Engineer: The target is an SCP domain-containing protein from the Terrabacteria group: MLAQVVVLTNREREKAGLAPLGVDPMLCAAADAHSRDMAARDFFAHTSPDGRTVSDRVTALGYRYSRVAENIAAGQTTAEEVVTGWMNSPGHRANILIPQLRQIGVGHATGGEYGTYWTQVFGTQL

The starting minibinder is: SEYERKLAEAQRLLRAGRFAALTELMTALARRDEALAARVLRQLMRDTGGGGFVVSASLRVVPDDDGSDIEVDIRPTPNFKPANQ

Here is the predicted structure of the unmutated complex.
């Protein structure tokens, strides 16, 4: 499921003439933790209830960056559904297609009011 | 309260199936108060029993730009049935 999110994301980048992103374990840890947190604390937001953002999450794991972006989603049940939805949304599509990106991390969790939560974290590492 | 007003507006839009307007409302709210937007969205999902719509949100952090670049997108599932008009 998560590997398919990466594959589908990189296919969209290839269609746009962009280099594929490499999976980064720190970004995956951040994305996984955020997805699980949204499910466990039943919220849907980039900013956690404790005030932390994607920047705080990746920095805490040692990821030093010049650029970071995040897409989240809730309720979708397949990788194809979530990536298609992101690509049909201008802001999410813009994040996926940032030319300067180098790495991606993905996370997924079940639970909470929406049933499913997905997180896609992008970065350009320093 | 602002929560009650925003929830009522969001509920009307959702019942009417006006997802473009709902997306606009929730994006504007999230840019100003993401925690409040999250509370409204959670209640909308509870109201529908978890089956009528899906959500997504995007954030871009650009070190040299203004801070918030949040977008929320709300879409019907195939099972969504609008209420009467």
């Amino acid at each position: 499921m998560l590997a398919q999110v990466v594959v589908l994301t990189n296919r969209e980048r290839e269609k746009a003439g962009l280099a594929p992103l490499g999976v980064d374990p720190m970004l995956c840890a951040a994305a996984d933790a955020h997805s699980r947190d949204m499910a466990a604390r039943d919220f849907f937001a980039h900013t956690s209830p404790d005030g932390r953002t994607v920047s705080d999450r990746v920095t805490a794991l040692g990821y030093r960056y010049s650029r970071v972006a995040e897409n989240i989603a809730a309720g979708q049940t397949t990788a194809e559904e979530v990536v298609t939805g992101w690509m049909n949304s201008p802001g999410h599509r813009a994040n996926i297609l940032i030319p300067q990106l180098r790495q991606i991390g993905v996370g997924h969790a079940t639970g909470g009011e929406y049933g499913t939560y997905w997180t896609q974290v992008f970065g350009t590492q320093l | 309260s602002e929560y009650e007003r925003k929830l009522a507006e969001a509920q009307r839009l959702l019942r009417a199936g006006r997802f473009a307007a709902l997306t606009e409302l929730m994006t504007a709210l999230a840019r100003r108060d993401e925690a409040l937007a999250a509370r409204v969205l959670r209640q909308l999902m509870r109201d529908t029993g978890g089956g009528g719509f899906v959500v997504s949100a995007s954030l871009r952090v650009v070190p040299d730009d203004d801070g918030s670049d949040i977008e929320v997108d709300i879409r019907p599932t195939p099972n969504f049935k609008p209420a009467n008009q």

Analyst: Every structure and effect on binding here comes from computation, not experiment.

Engineer: What does R42->H do? In the binder's third helix, R42 only grazes target D42, E113 and Y114.

Analyst: Computed binding holds steady, and the starting design remains the template. Histidine hydrogen-bonds to target D42, but this contact apparently adds little.

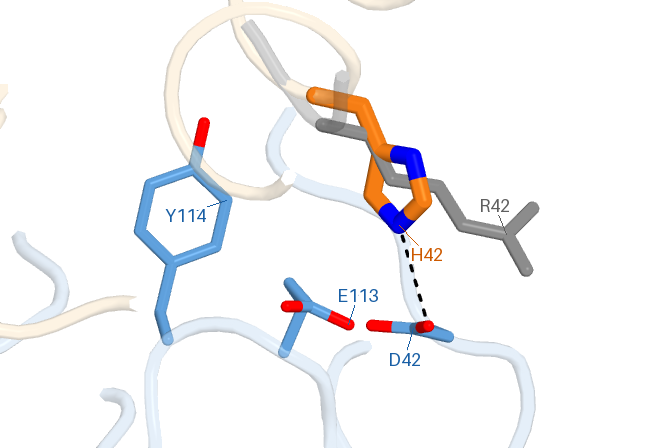
Binder R42->H beside target D42, E113 and Y114, with the old side chain gray, the new one orange and target residues blue. Only one of the repeated predictions is pictured each time, with dashes for its possible hydrogen bonds; the text follows the consensus of the predictions, so the two can differ.

Engineer: And A38->K + R42->K + R60->V? Binder A38 and R42 make light contact from the helix, while R60, in the first strand, rests against target I98.

Analyst: Predicted affinity falls steeply. Binder K38 meets target F43 and A45, K42 stays marginal, and V60 no longer reaches I98. Losing that reach may matter, but the replacements can't be judged separately.

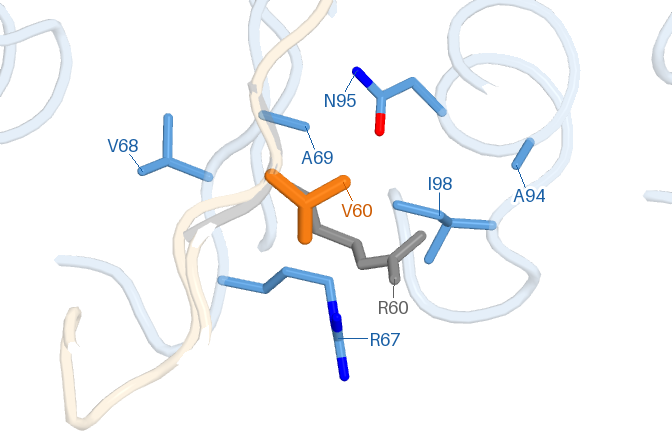
Binder R60->V near target A94, N95 and I98.

Engineer: What about R60->D + V61->A + I70->Q? Beside binder R60, loop residue V61 pairs backbones with target V68, and I70, in the second strand, brushes target H46.

Analyst: This is expected to be a far weaker binder, with no reliable placement on the target. Reversing a charge and giving up hydrophobic side chains might unsettle the strands, though the cause is unresolved.

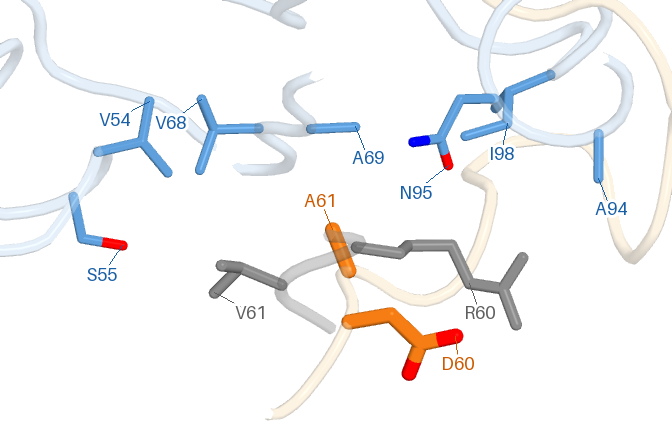
Binder V61->A and R60->D, overlaid on the template's pose, near target V68, N95 and I98.

Engineer: Binder V54 lies in the first strand, against target G75 and Q76. How does V54->F fare?

Analyst: It is predicted to be harmless, without earning a place in the template. Phenylalanine touches the same residues while contacts shuffle around target E113 and Y114, so there seems to be room for a ring but no reward.

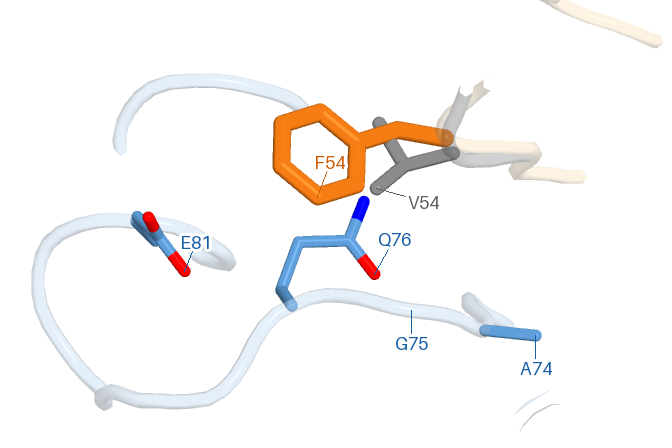
Binder V54->F beside target G75 and Q76.

Engineer: Binder R46, in the third helix, forms a salt bridge with target E113. What happens with R46->Q?

Analyst: Predicted affinity hardly moves, and arginine stays. Glutamine still leans on target E113 without the charge pairing. Water competes for surface charges, which may make this bridge worth little.

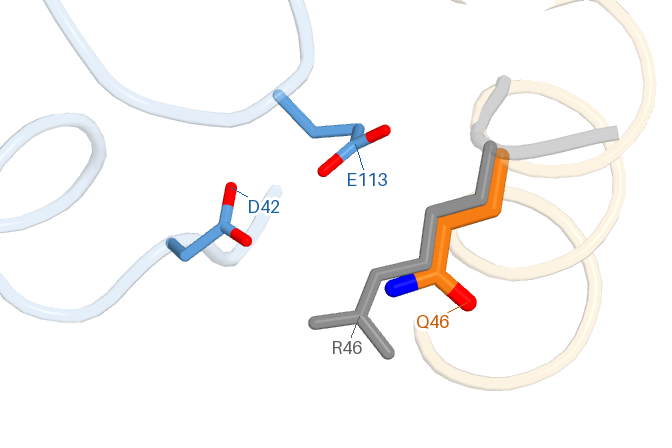
Binder R46->Q with target D42 and E113.

Engineer: Next door, binder M45 sits against target E113 and Y114. What about M45->A?

Analyst: Computed binding goes up, and this variant becomes the template. Alanine keeps both neighbours, and binder F53 now settles against target Y114. The smaller side chain probably lets helix and strand fit around the tyrosine, and alanine also suits helices.

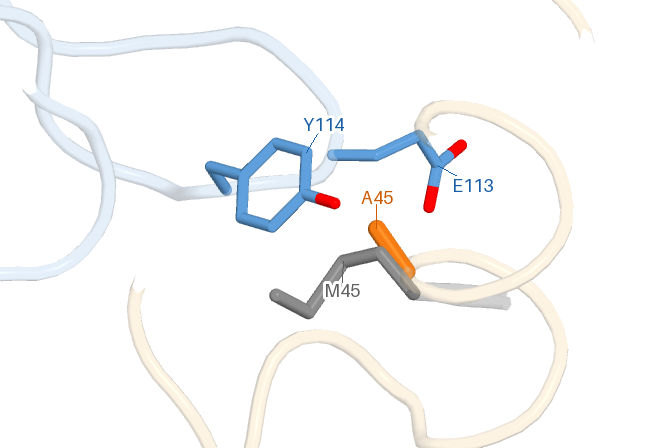
Binder M45->A against target E113 and Y114.

Engineer: How about F53->W + S56->A + A57->R, all in the first strand? Binder F53 touches target Y114, S56 hydrogen-bonds to target H92, and A57 nestles among target F44, H46 and I72.

Analyst: The variant comes out far behind in the prediction. Binder W53 keeps its contact, A56 loses the hydrogen bond, and R57 extends to target A45 and the F44 backbone. Arginine may crowd a site that suits alanine, although the others could contribute.

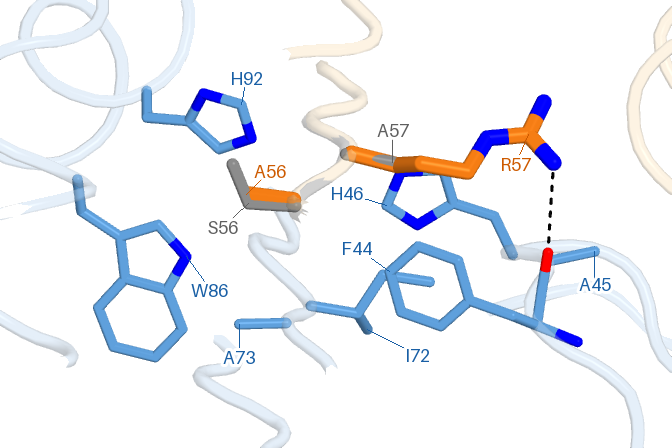
Binder A57->R and S56->A among target F44, H46, I72 and H92.

Engineer: And A57->V + L59->S + E71->A? Binder A57 and L59 pair backbones with target I72 and E70, and E71, in the second strand, hydrogen-bonds to the target's G91 backbone.

Analyst: Computed binding goes down sharply. The strand pairing survives, but binder A71 cannot make the bond to G91. That loss or the branched valine at 57 could be responsible, though neither is isolated.

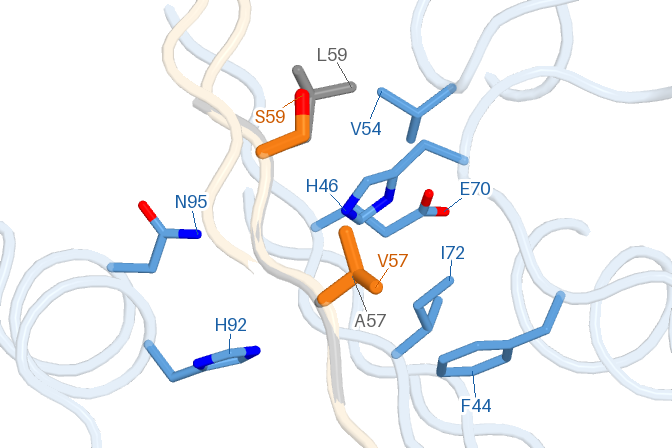
Binder A57->V and L59->S near target H46, E70 and I72.

Engineer: Binder L41, in the third helix, touches target F44, and its backbone bonds to target Y114. What does L41->R do?

Analyst: It is predicted to be very harmful, even though arginine keeps those contacts and adds a hydrogen bond to the target's F44 backbone. Placing a charge in this aromatic setting likely costs more than the bond repays.

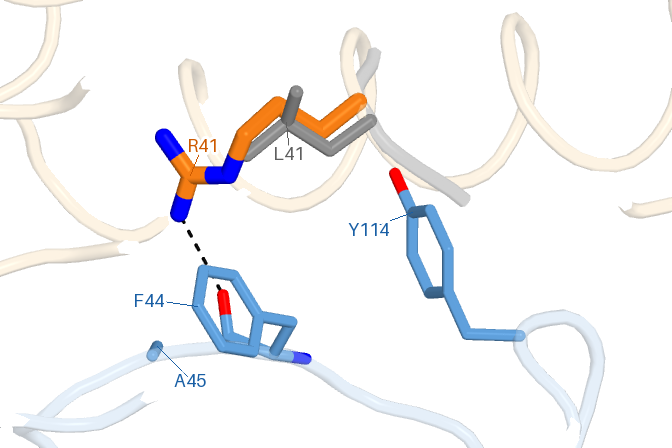
Binder L41->R beside target F44 and Y114.

Engineer: What about L59->S alone? The leucine lies against target H46, with backbone bonds to target H46, E70 and N95.

Analyst: Predicted affinity is essentially unchanged, as is the template. Serine preserves all those contacts, so this position seems to work mainly through its backbone. That also points the earlier loss toward A57->V, E71->A or the combination.

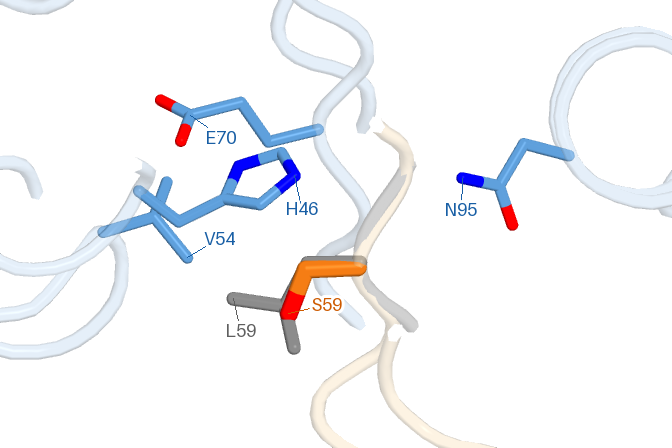
Binder L59->S near target H46, E70 and N95.

Engineer: Binder E34, in the third helix, hydrogen-bonds to the backbone of target H46 and T47 and to the T47 side chain. How does E34->L fare?

Analyst: Predicted affinity falls a long way. Leucine merely skims target T47, and the hydrogen bonds vanish. The carboxylate probably anchors the helix to this loop, which a hydrocarbon side chain cannot imitate.

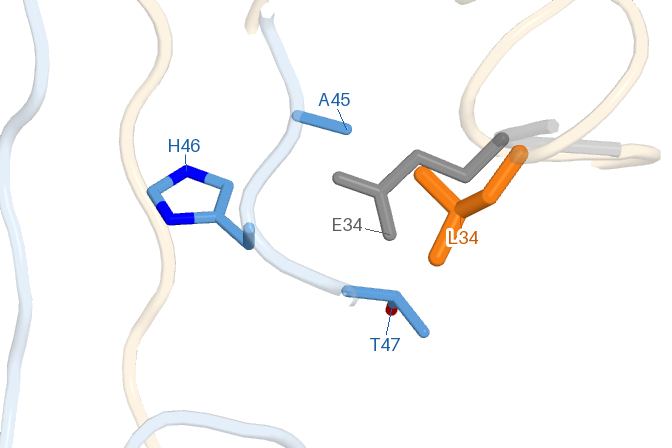
Binder E34->L at target A45, H46 and T47.

Engineer: And A57->H by itself, where the alanine sits among target F44, H46 and I72?

Analyst: It comes out behind in the prediction. Histidine adds a hydrogen bond to target H46, but binder S56 loses its bond to target H92 and its contact with A73. The bulk likely nudges the strand, consistent with the losses in variants carrying arginine or valine here.

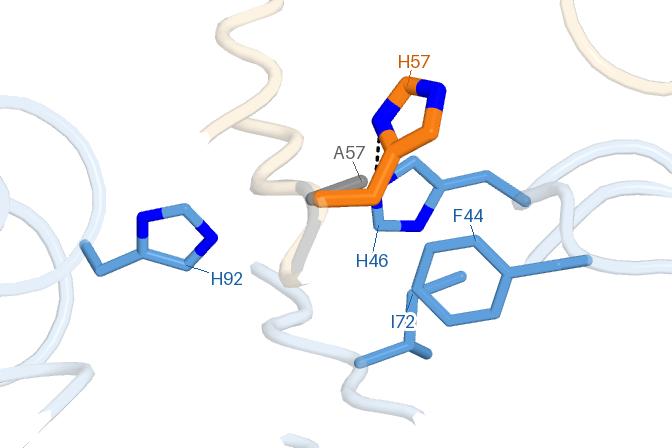
Binder A57->H among target F44, H46, I72 and H92.

Engineer: What about A21->E + V62->D + D69->N? Binder A21, in the second helix, and loop residue D69 have no lasting target contact, while V62, also in a loop, grazes target R67.

Analyst: This is expected to be a stronger binder, and it becomes the template. None of the new residues touches the target consistently, so contacts don't explain the gain. Changes in loop shape or charge distribution are possibilities.

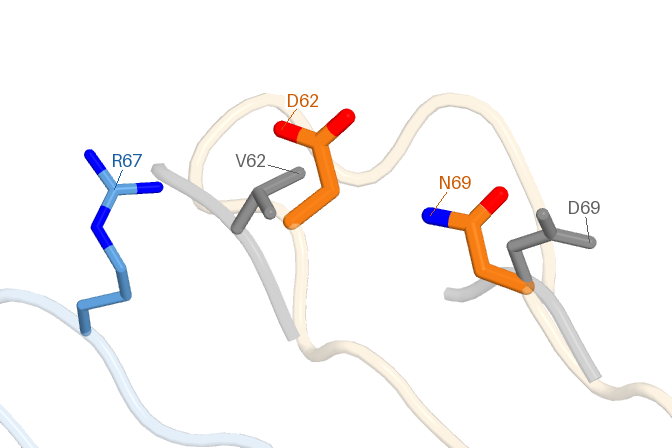
Binder V62->D and D69->N, with target R67.

Engineer: In this template, binder R46 forms salt bridges with target D42 and E113. What does R46->Q do here?

Analyst: Computed binding stays level, and the replacement is not kept. Glutamine touches target E113 and gives up the bridges, again suggesting that they contribute little.

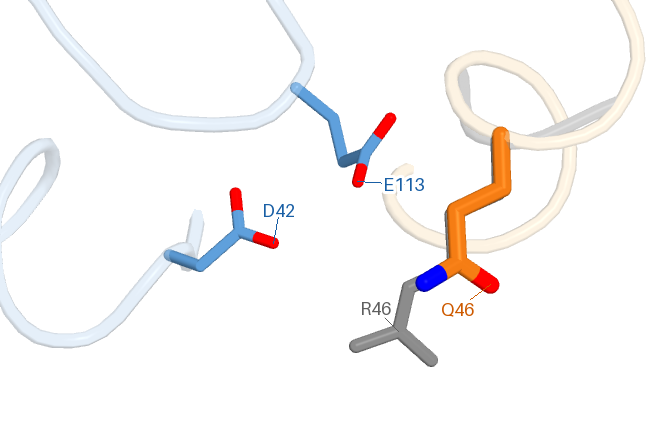
Binder R46->Q near target D42 and E113.

Engineer: Binder S56 touches target A73 and hydrogen-bonds to target H92. How about S56->Q?

Analyst: The prediction puts it even with the template, which stands. Glutamine reaches target W86 and bonds to the G85 backbone instead of H92, while binder L41 and D73 lose contact with target F44 and S89. Gains and losses may cancel.

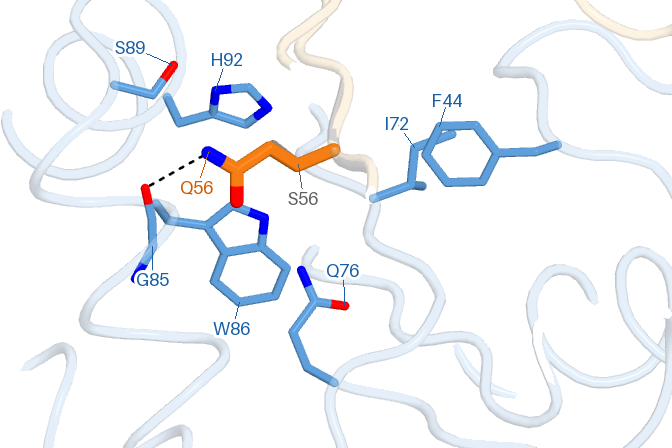
Binder S56->Q near target G85, W86 and H92.

Engineer: And A16->D + V54->F + S56->K? Binder A16, in the first helix, has no regular target contact, V54 meets target G75 and Q76, and S56 bonds to target H92.

Analyst: Computed binding goes down. Binder D16 stays off the interface, F54 keeps its neighbours, and K56 reaches target W86 without a hydrogen bond. Binder V55 also loses its backbone bond to target Q76. Since V54->F was neutral on an earlier template, lysine or aspartate seems the likelier cause.

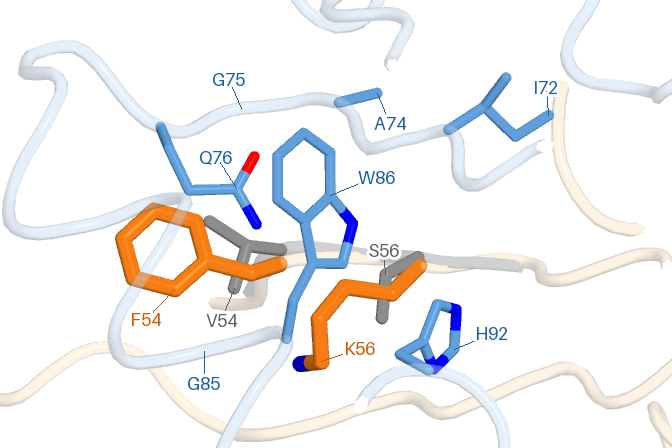
Binder S56->K and V54->F near target G75, Q76, W86 and H92.

Engineer: What happens with E34->R + V54->P + E71->L? Binder E34 bonds to target H46 and T47, V54 rests on target G75 and Q76, and E71 bonds to target G91.

Analyst: Predicted affinity falls drastically, and the model finds no convincing arrangement for the complex. Each replacement is suspect: arginine reverses the anchor's charge, proline can disrupt a strand, and leucine's side chain cannot hydrogen-bond.

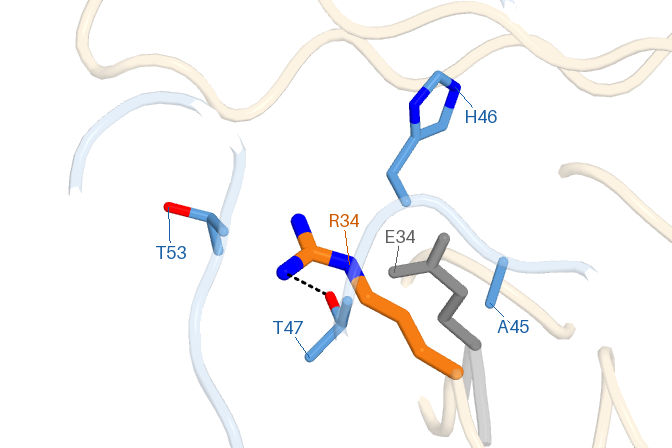
Binder E34->R near target A45, H46 and T47.

Engineer: How about A45->Q + L59->M + R75->H? Binder A45 touches target E113 and Y114, L59 lies on target H46, and R75, in the second strand, bonds to the target's N88 backbone.

Analyst: The combination is predicted to be harmful. Binder Q45 adds a bond to the target's E113 backbone, M59 keeps leucine's contacts, and H75 loses steady contact. Renewed bulk at 45 or the lost arginine bond could explain it.

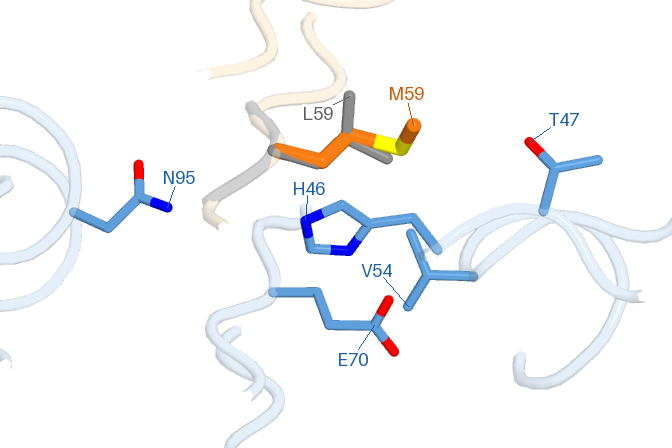
Binder L59->M near target H46, E70 and N95.

Engineer: Which design is best overall?

Analyst: The template carrying M45->A and A21->E + V62->D + D69->N. It comes out far ahead of the start in the prediction, with a confidently modelled interface: SEYERKLAEAQRLLRAGRFAELTELMTALARRDEALAARVLRQLARDTGGGGFVVSASLRVDPDDDGSNIEVDIRPTPNFKPANQ

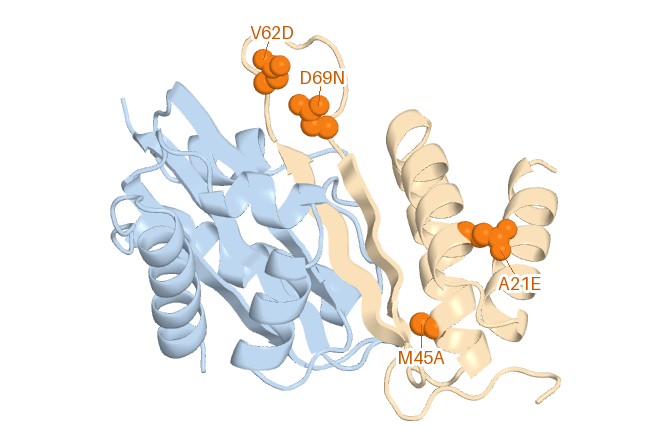
The whole final complex, with the target pale blue, the binder pale orange and side chains that differ from the start as orange spheres.

Engineer: So what does this target want from a binder?

Analyst: The predictions favor a strand whose backbone pairs with target V68, E70, I72 and A74 through binder V61, L59, A57 and V55, with small alanine at 57. Alongside it, they favor a helix with glutamate at 34 to hydrogen-bond to target H46 and T47, hydrophobic leucine at 41 by target F44, and alanine at 45 by target Y114.

Binder positions 42, 46, 54, 56 and 59 each accept the single replacement tried, with little predicted change. Binder R60, E71 and R75 seem worth keeping, though they changed only in combinations, and the same caveat applies to the favorable E21, D62 and N69. The predictions argue against bulk at 57, arginine at 41 and losing the carboxylate at 34. An added hydrogen bond does not appear to make up for a side chain that fits its surroundings poorly.